# Binding a CopG-like ribbon-helix-helix protein

An exposed β-strand beside a nonpolar helical surface poses a double chemical problem. The strand's backbone needs hydrogen-bond partners, while the neighbouring side chains need shelter from water. Our target, a CopG-like ribbon-helix-helix domain-containing protein from Cyanophyceae, presents both to a 63-residue minibinder.

Target sequence: MKRLAGYLPDPVFEYLEKWAEEENRSLSSLVGFVLERAVRERQKERGETMPSKSEPLPDYKNLAQVVMHHLSKLVDSGKFPNGRLKELMSGAAPTEVEVLRIALICGLTEEYVSSLPLNGGSNAKSTSRTK

Starting binder: SPEAEALLAQGFRRVPVGDAERFSGYTADELSRIFARELERYFADDPGLVEAAKKVRFLVEDQ

The predicted pose of the binder on its target:
């Protein structure tokens, strides 16, 4: 039988111990609950209508595709001024804050989003050999 | 296990969580990162706690 155990530095242990006492539950129960909730929240953010967590990241060709694919989420976030998302879809360079916001809202990493090319218009040459 | 003994020697405190199959879709390293990320939400403006949260490790232990 395989069991999961957490190994916590003292400051974290003490914080969570106090939290568990305030909620009349054991530390083990609280850690398990927080972990389970975090995992479920992560799954909702990444897999609600997309491949499962075990699937690779979507293969976006450029930043504009990310913005187009997640446009409704980005608009609904309220973090982008009117017209800014159109500029990004046209190949404008995002600011560092915009990279963070796109990553968080779209369920991607900052490193991945930063790595995407900014070529205007979803790459002017749509095909090479596709290989 | 050697990894658990090393963590205990560094002063980490062990907390049993339960059946590892509850999290079978994730490796222990992934669980550690997910948990640390969640804790950062609660520790937000305390950089010492945020730093400490990044050190949390989960291990799968045979029984």

All structures and outcomes here are computed predictions, not laboratory measurements.

At the start, the binder's two strands flank the target's N-terminal strand and pair with its backbone. The binder's first helix covers target Tyr7, and its second lies along the target helix bearing Val31, Leu35 and Ala38. Each mutant carries one or two swaps in the binder and is compared with the baseline, the best design so far.

## 1. Asp62 to Glu

The swap is Asp62 to Glu, and the predicted verdict is neutral for binding. At the end of the second strand, Asp only grazes target Met1 and Lys2. Glu keeps the charge and reaches one methylene further, resting against Lys2. That contact apparently adds little, and the starting design remains the baseline.

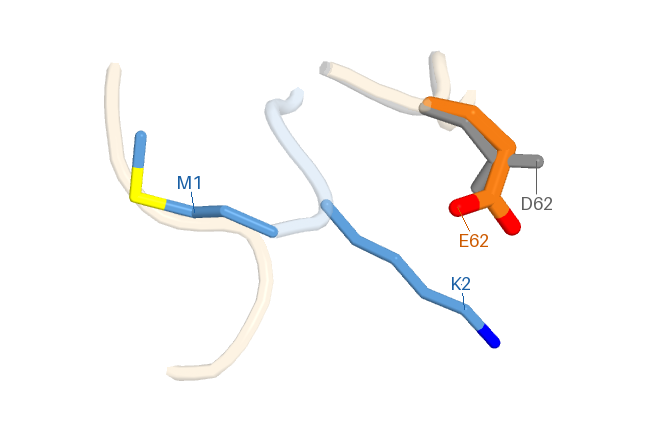
Asp62 to Glu near target Met1 and Lys2, with the old binder overlaid on the new pose, the old side chain gray, the new one orange and target residues blue. Only one of the repeated predictions is pictured each time, with dashes for its possible hydrogen bonds; only those that persist from model to model count as bonds in the text.

## 2. Tyr42 to Leu

The Tyr42 to Leu mutant is predicted to associate more readily than the baseline. In the second helix, Tyr touches target Trp19 and hydrogen-bonds to Arg37. Leu keeps only the Trp19 contact, so the contacts offer no clear reason for the gain. Leu42 is carried forward.

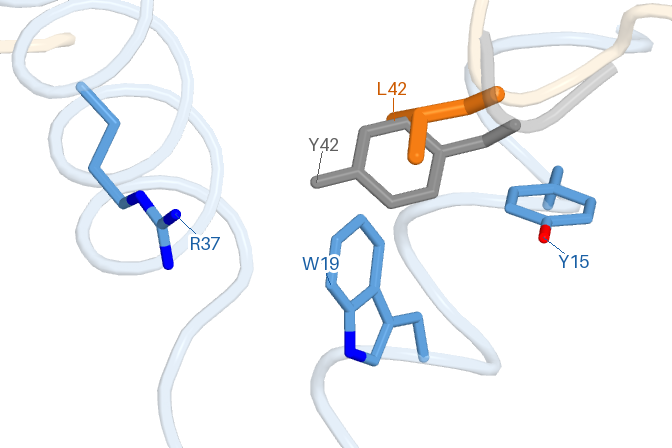
Tyr42 to Leu beside target Tyr15, Trp19 and Arg37.

## 3. Glu38 to Ile

For Glu38 to Ile, the prediction is little change in affinity. Glu, in the second helix, lies against target Ala38. The nonpolar Ile also reaches Val34, but binder Ile34 loses touch with target Val39. These changes may cancel, and the baseline stays.

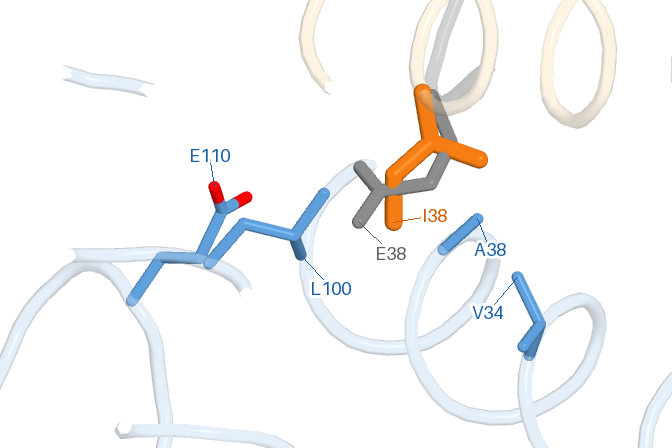
Glu38 to Ile, overlaid near target Val34, Ala38, Leu100 and Glu110.

## 4. Ala6 to Glu and Glu38 to Thr

All told, the mutant with Ala6 to Glu and Glu38 to Thr is predicted to bind more strongly. Position 6, in the first helix, has no lasting target contact before or after. Thr38 keeps the contact with target Ala38 and adds Leu100, while binder Leu42 gains target Arg101.

A short, uncharged side chain may let the target helix bearing Leu100 approach, but neither swap is tested alone. Both enter the baseline.

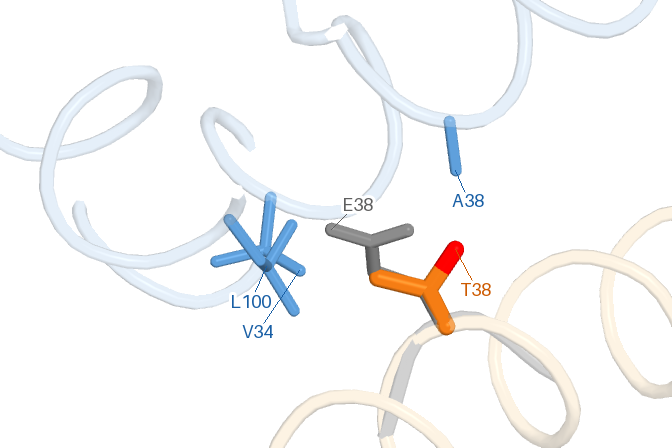
Glu38 to Thr, overlaid near target Val34, Ala38 and Leu100.

## 5. Leu59 to Ile

Swapping Leu59 to Ile is expected to leave an equally good binder. In the second strand, either isomer pairs with the backbone of target Ala5 and leans on Tyr7. Moving the side chain's branch point preserves both roles, and the baseline keeps Leu.

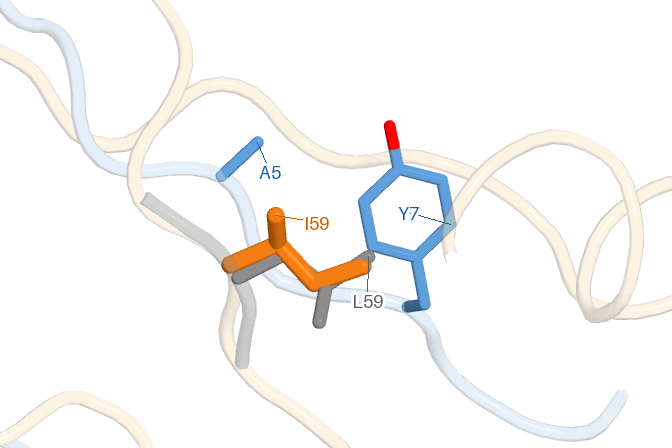
Leu59 to Ile with target Ala5 and Tyr7.

## 6. Arg13 to Ile

The swap is Arg13 to Ile, and the computed verdict is destabilizing for binding. Both first-strand residues pair with the backbone of target Leu8 and touch Asp10 and Phe13, but only Arg forms a salt bridge with Asp10.

Elsewhere, contacts with target Leu100 and Arg101 disappear, while a salt bridge to Glu41 and a contact with Val12 appear. The cost may reflect these shifts together with the lost charge pair. Arg13 stays.

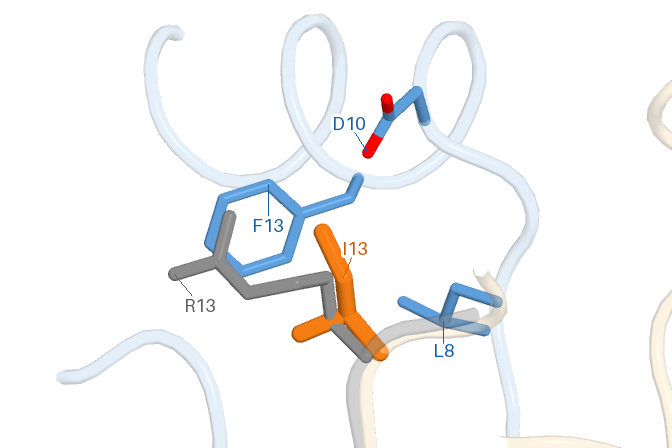
Arg13 to Ile beside target Leu8, Asp10 and Phe13.

## 7. Phe12 to Val and Gln63 to Lys

With Phe12 to Val and Gln63 to Lys, the binder is predicted to associate less readily. In the loop before the first strand, Val retains Phe's contacts with target Tyr7, Leu8 and Pro9. At the binder's C-terminus, Gln bonds to the backbone of target Met1 and rests on Arg3, whereas Lys hardly reaches either.

Binder Arg13 also loses its salt bridge. Repulsion between binder Lys63 and target Arg3 is plausible, but the two swaps cannot be separated. Neither is kept.

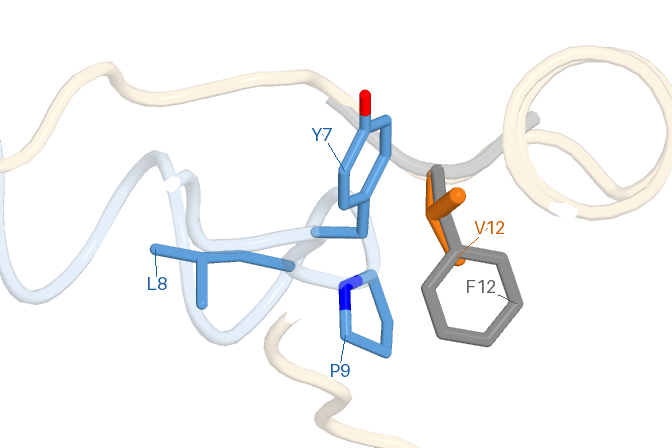
Phe12 to Val with target Tyr7, Leu8 and Pro9.

## 8. Leu7 to Val and Ala44 to Gly

For Leu7 to Val with Ala44 to Gly, the prediction flags an affinity loss. In the first helix, Val still touches target Tyr7, although binder Glu61 stops lying against that ring. In the loop after the second helix, Gly gives up Ala's faint contact with target Val97, and binder Leu42 loses target Arg101.

Val suits helices less well than Leu, and Gly adds flexibility, so either could contribute. The baseline stands.

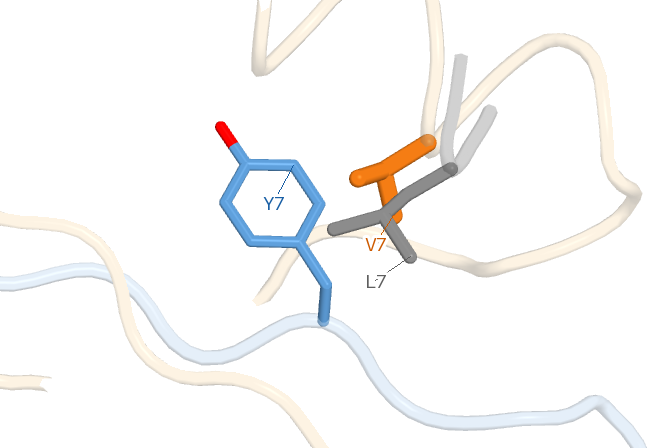
Leu7 to Val next to target Tyr7.

## 9. Phe12 to Leu

Overall, the Phe12 to Leu mutant is predicted to bind much like the baseline. Leu covers target Tyr7, Leu8 and Pro9 as Phe does, suggesting that an aromatic ring is optional here. Contacts shift elsewhere, including binder Leu42 leaving target Trp19, without a clear net effect. Phe12 stays.

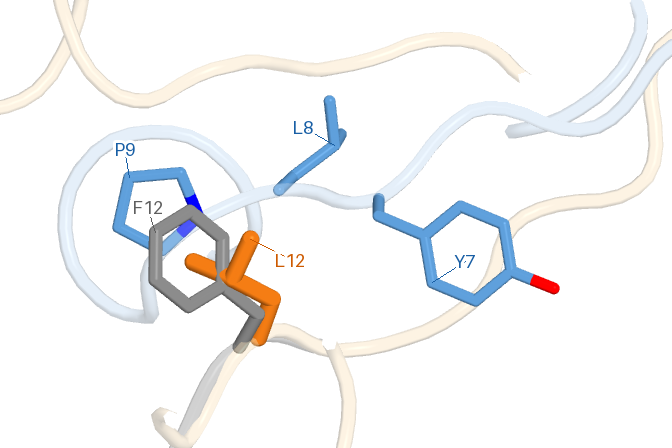
Phe12 to Leu with target Tyr7, Leu8 and Pro9.

## 10. Leu49 to Phe

Swapping Leu49 to Phe is expected to leave a weaker binder. From the third helix, Leu meets target Pro11 and Tyr15, while Phe trades Pro11 for Val12. Among other shifts, binder Ala52 loses target Pro9. The larger ring may disturb how this helix sits, and Leu49 is retained.

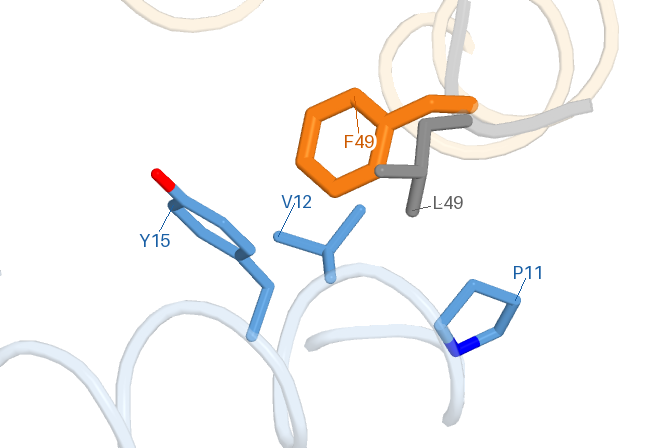
Leu49 to Phe near target Pro11, Val12 and Tyr15.

## 11. Phe35 to Pro

The swap is Phe35 to Pro, and the predicted verdict is strongly destabilizing for binding. Phe projects from the second helix onto target Val31, Val34 and Leu35. Pro reaches only Leu35, and other residues of this helix lose contacts with target Leu35, Leu100 and Arg101.

Proline lacks the amide hydrogen that a helix needs, so it probably distorts the helix as well as uncovering nonpolar surface. Phe35 stays.

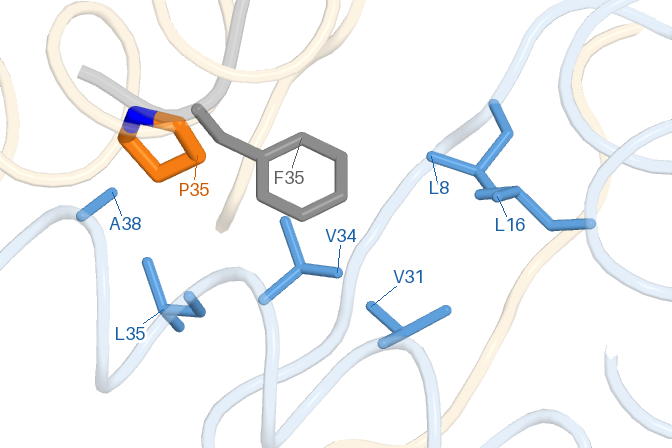
Phe35 to Pro among target residues including Val31, Val34 and Leu35.

## 12. Lys55 to Phe

The Lys55 to Phe mutant is modelled as associating less readily than the baseline. Both side chains, in the third helix, merely brush target Tyr7 and Pro9, so local contacts do not explain the result. Elsewhere, contacts with target Leu100 and Arg101 are lost. The swap is dropped.

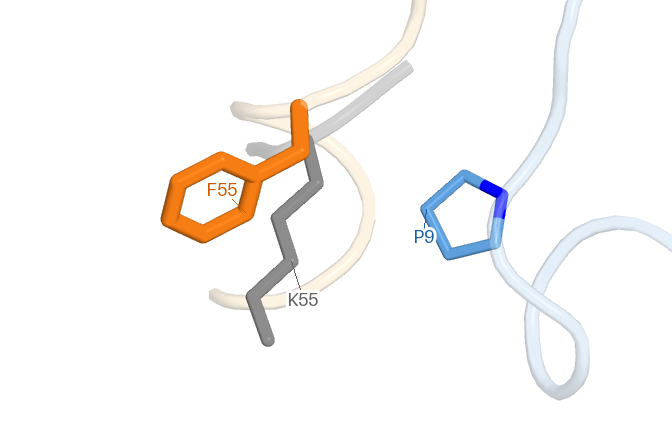
Lys55 to Phe near target Pro9.

## 13. Phe12 to His

For Phe12 to His, computed affinity is about unchanged. The more polar ring still contacts target Tyr7, Leu8 and Pro9. Binder Arg13 loses its salt bridge to target Asp10, which suggests that losing this bridge need not be costly in itself. The baseline keeps Phe.

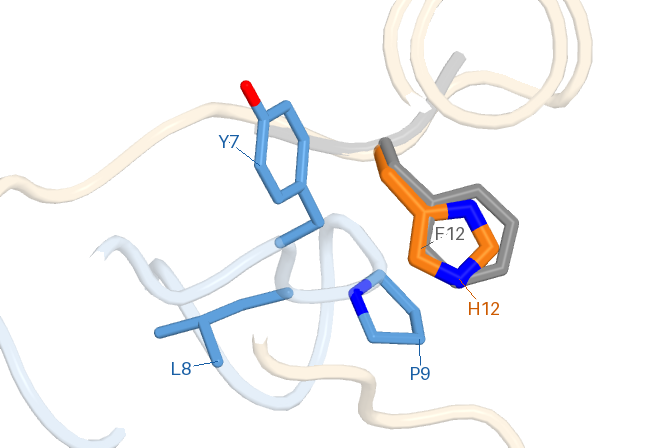
Phe12 to His with target Tyr7, Leu8 and Pro9.

## 14. Phe12 to Tyr

All told, the Phe12 to Tyr mutant is predicted to bind no differently. The added hydroxyl leaves the contacts with target Tyr7, Leu8 and Pro9 intact and finds no hydrogen-bond partner on the target. This position seems to accept varied side chains of moderate to large size. Phe12 remains.

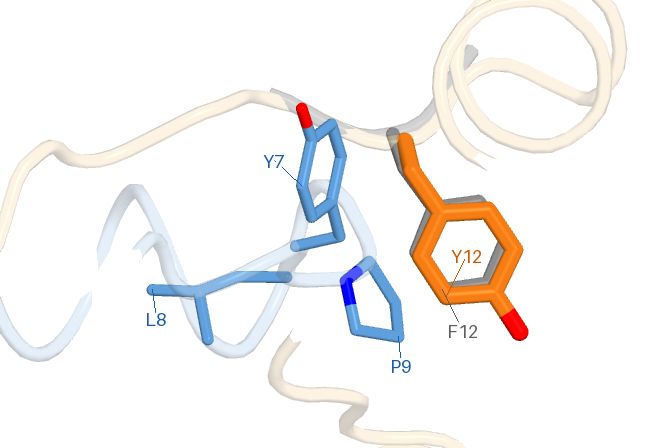
Phe12 to Tyr with target Tyr7, Leu8 and Pro9.

## 15. Val17 to Asp

Swapping Val17 to Asp is expected to weaken binding. In the first strand, both residues pair with the backbone of target Leu4 and nestle against that residue. Asp adds a hydrogen bond to the backbone of target Gly32, but this probably cannot repay the cost of stripping water from a carboxylate in nonpolar surroundings. Val17 stays.

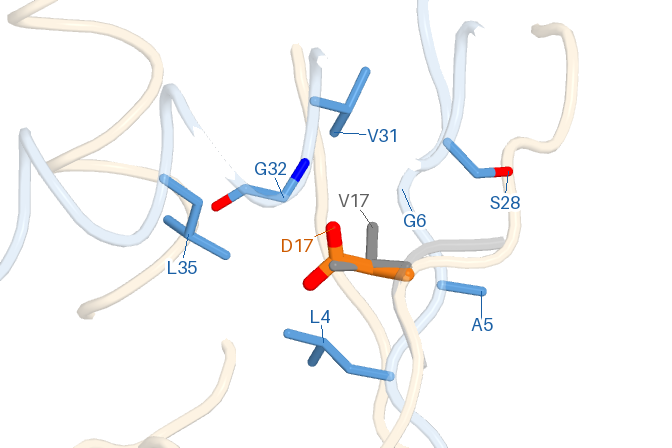
Val17 to Asp among target residues including Leu4, Val31, Gly32 and Leu35.

## 16. Glu6 to Ala and Leu42 to Ile

The swaps are Glu6 to Ala and Leu42 to Ile, and the computed verdict is destabilizing for binding. Position 6 again makes no lasting target contact. Ile42 keeps target Trp19 but loses Arg101, binder Thr38 leaves target Leu100, and binder Arg41 loses its salt bridge to target Glu110.

The β-branched Ile may fit this helix less well, though an indirect effect of position 6 cannot be excluded. Neither swap is kept.

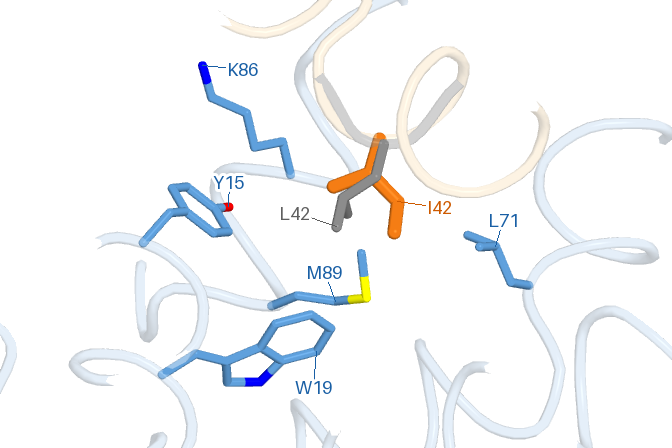
Leu42 to Ile, overlaid with target residues including Tyr15 and Trp19.

## 17. Leu42 to Tyr

The Leu42 to Tyr mutant is predicted to associate more readily, and it becomes the baseline. Leu touches target Trp19 and Arg101. Tyr keeps both, adds Tyr15, Lys79, Leu104 and Ile105, and forms a backbone hydrogen bond with Arg101.

Notice that this reverses mutant 2, yet both steps are favored. The binder now carries Glu6 and Thr38, which may let the ring settle among target helices it did not reach before. A side chain's value depends on the surrounding sequence.

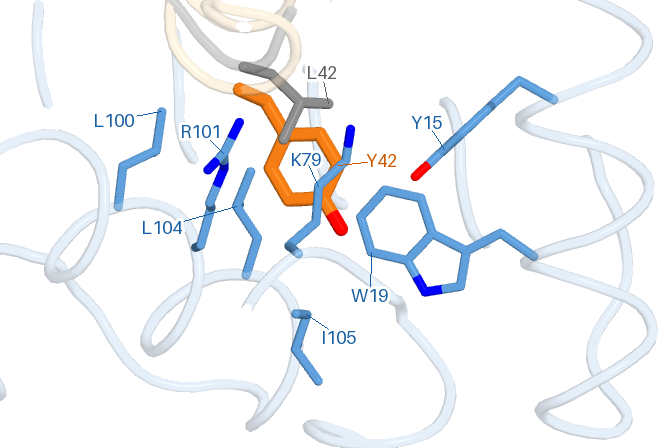
Leu42 to Tyr among target Tyr15, Trp19, Lys79, Leu100, Arg101, Leu104 and Ile105.

## 18. Gly18 to Tyr and Leu39 to Glu

For Gly18 to Tyr with Leu39 to Glu, the prediction flags a large affinity loss. Gly, in the first strand, pairs with the backbone of target Leu4. Tyr loses that bond and lies against target Ser28, while binder Ala20 slips from target Lys2 and Arg3 to Leu4. In the second helix, Leu39 skims target Val12 and Val34, whereas Glu makes no lasting contact.

Disrupted strand pairing and a charge near nonpolar surface are both plausible causes. Neither swap is carried forward.

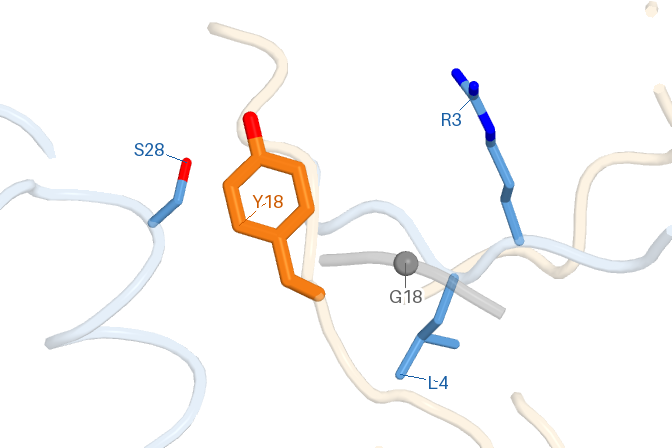
Gly18 to Tyr near target Arg3, Leu4 and Ser28.

## What this target wants

The best design is mutant 17, predicted to be far better than the start. It differs only by Ala6 to Glu and Glu38 to Thr, since position 42 returns to Tyr.

Final binder: SPEAEELLAQGFRRVPVGDAERFSGYTADELSRIFARTLERYFADDPGLVEAAKKVRFLVEDQ

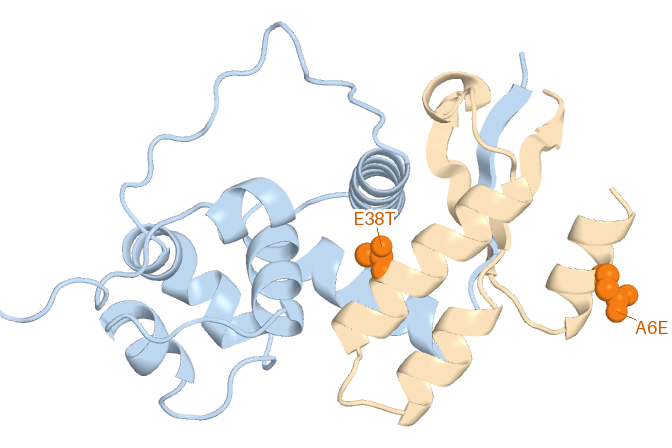
The final complex, with the target pale blue, the binder pale orange and side chains that differ from the start as orange spheres.

The predictions favor backbone pairing on both sides of the target's strand, through binder Arg13, Val15, Val17 and Gly18 on one side and Arg57, Leu59 and Glu61 on the other. They prefer Arg to Ile at position 13, a nonpolar Val at 17, bulky Phe35 against the target's hydrophobic helix, and Leu to Phe at 49. With Glu6 and Thr38 present together, they favor Tyr42, whose ring reaches several target helices.

Binder position 12 tolerates Phe, Leu, His or Tyr, and positions 59 and 62 accept conservative swaps. The predictions disfavor proline at 35, a carboxylate at 17 and Phe at 55, and they weigh heavily against combining bulk at 18 with negative charge at 39.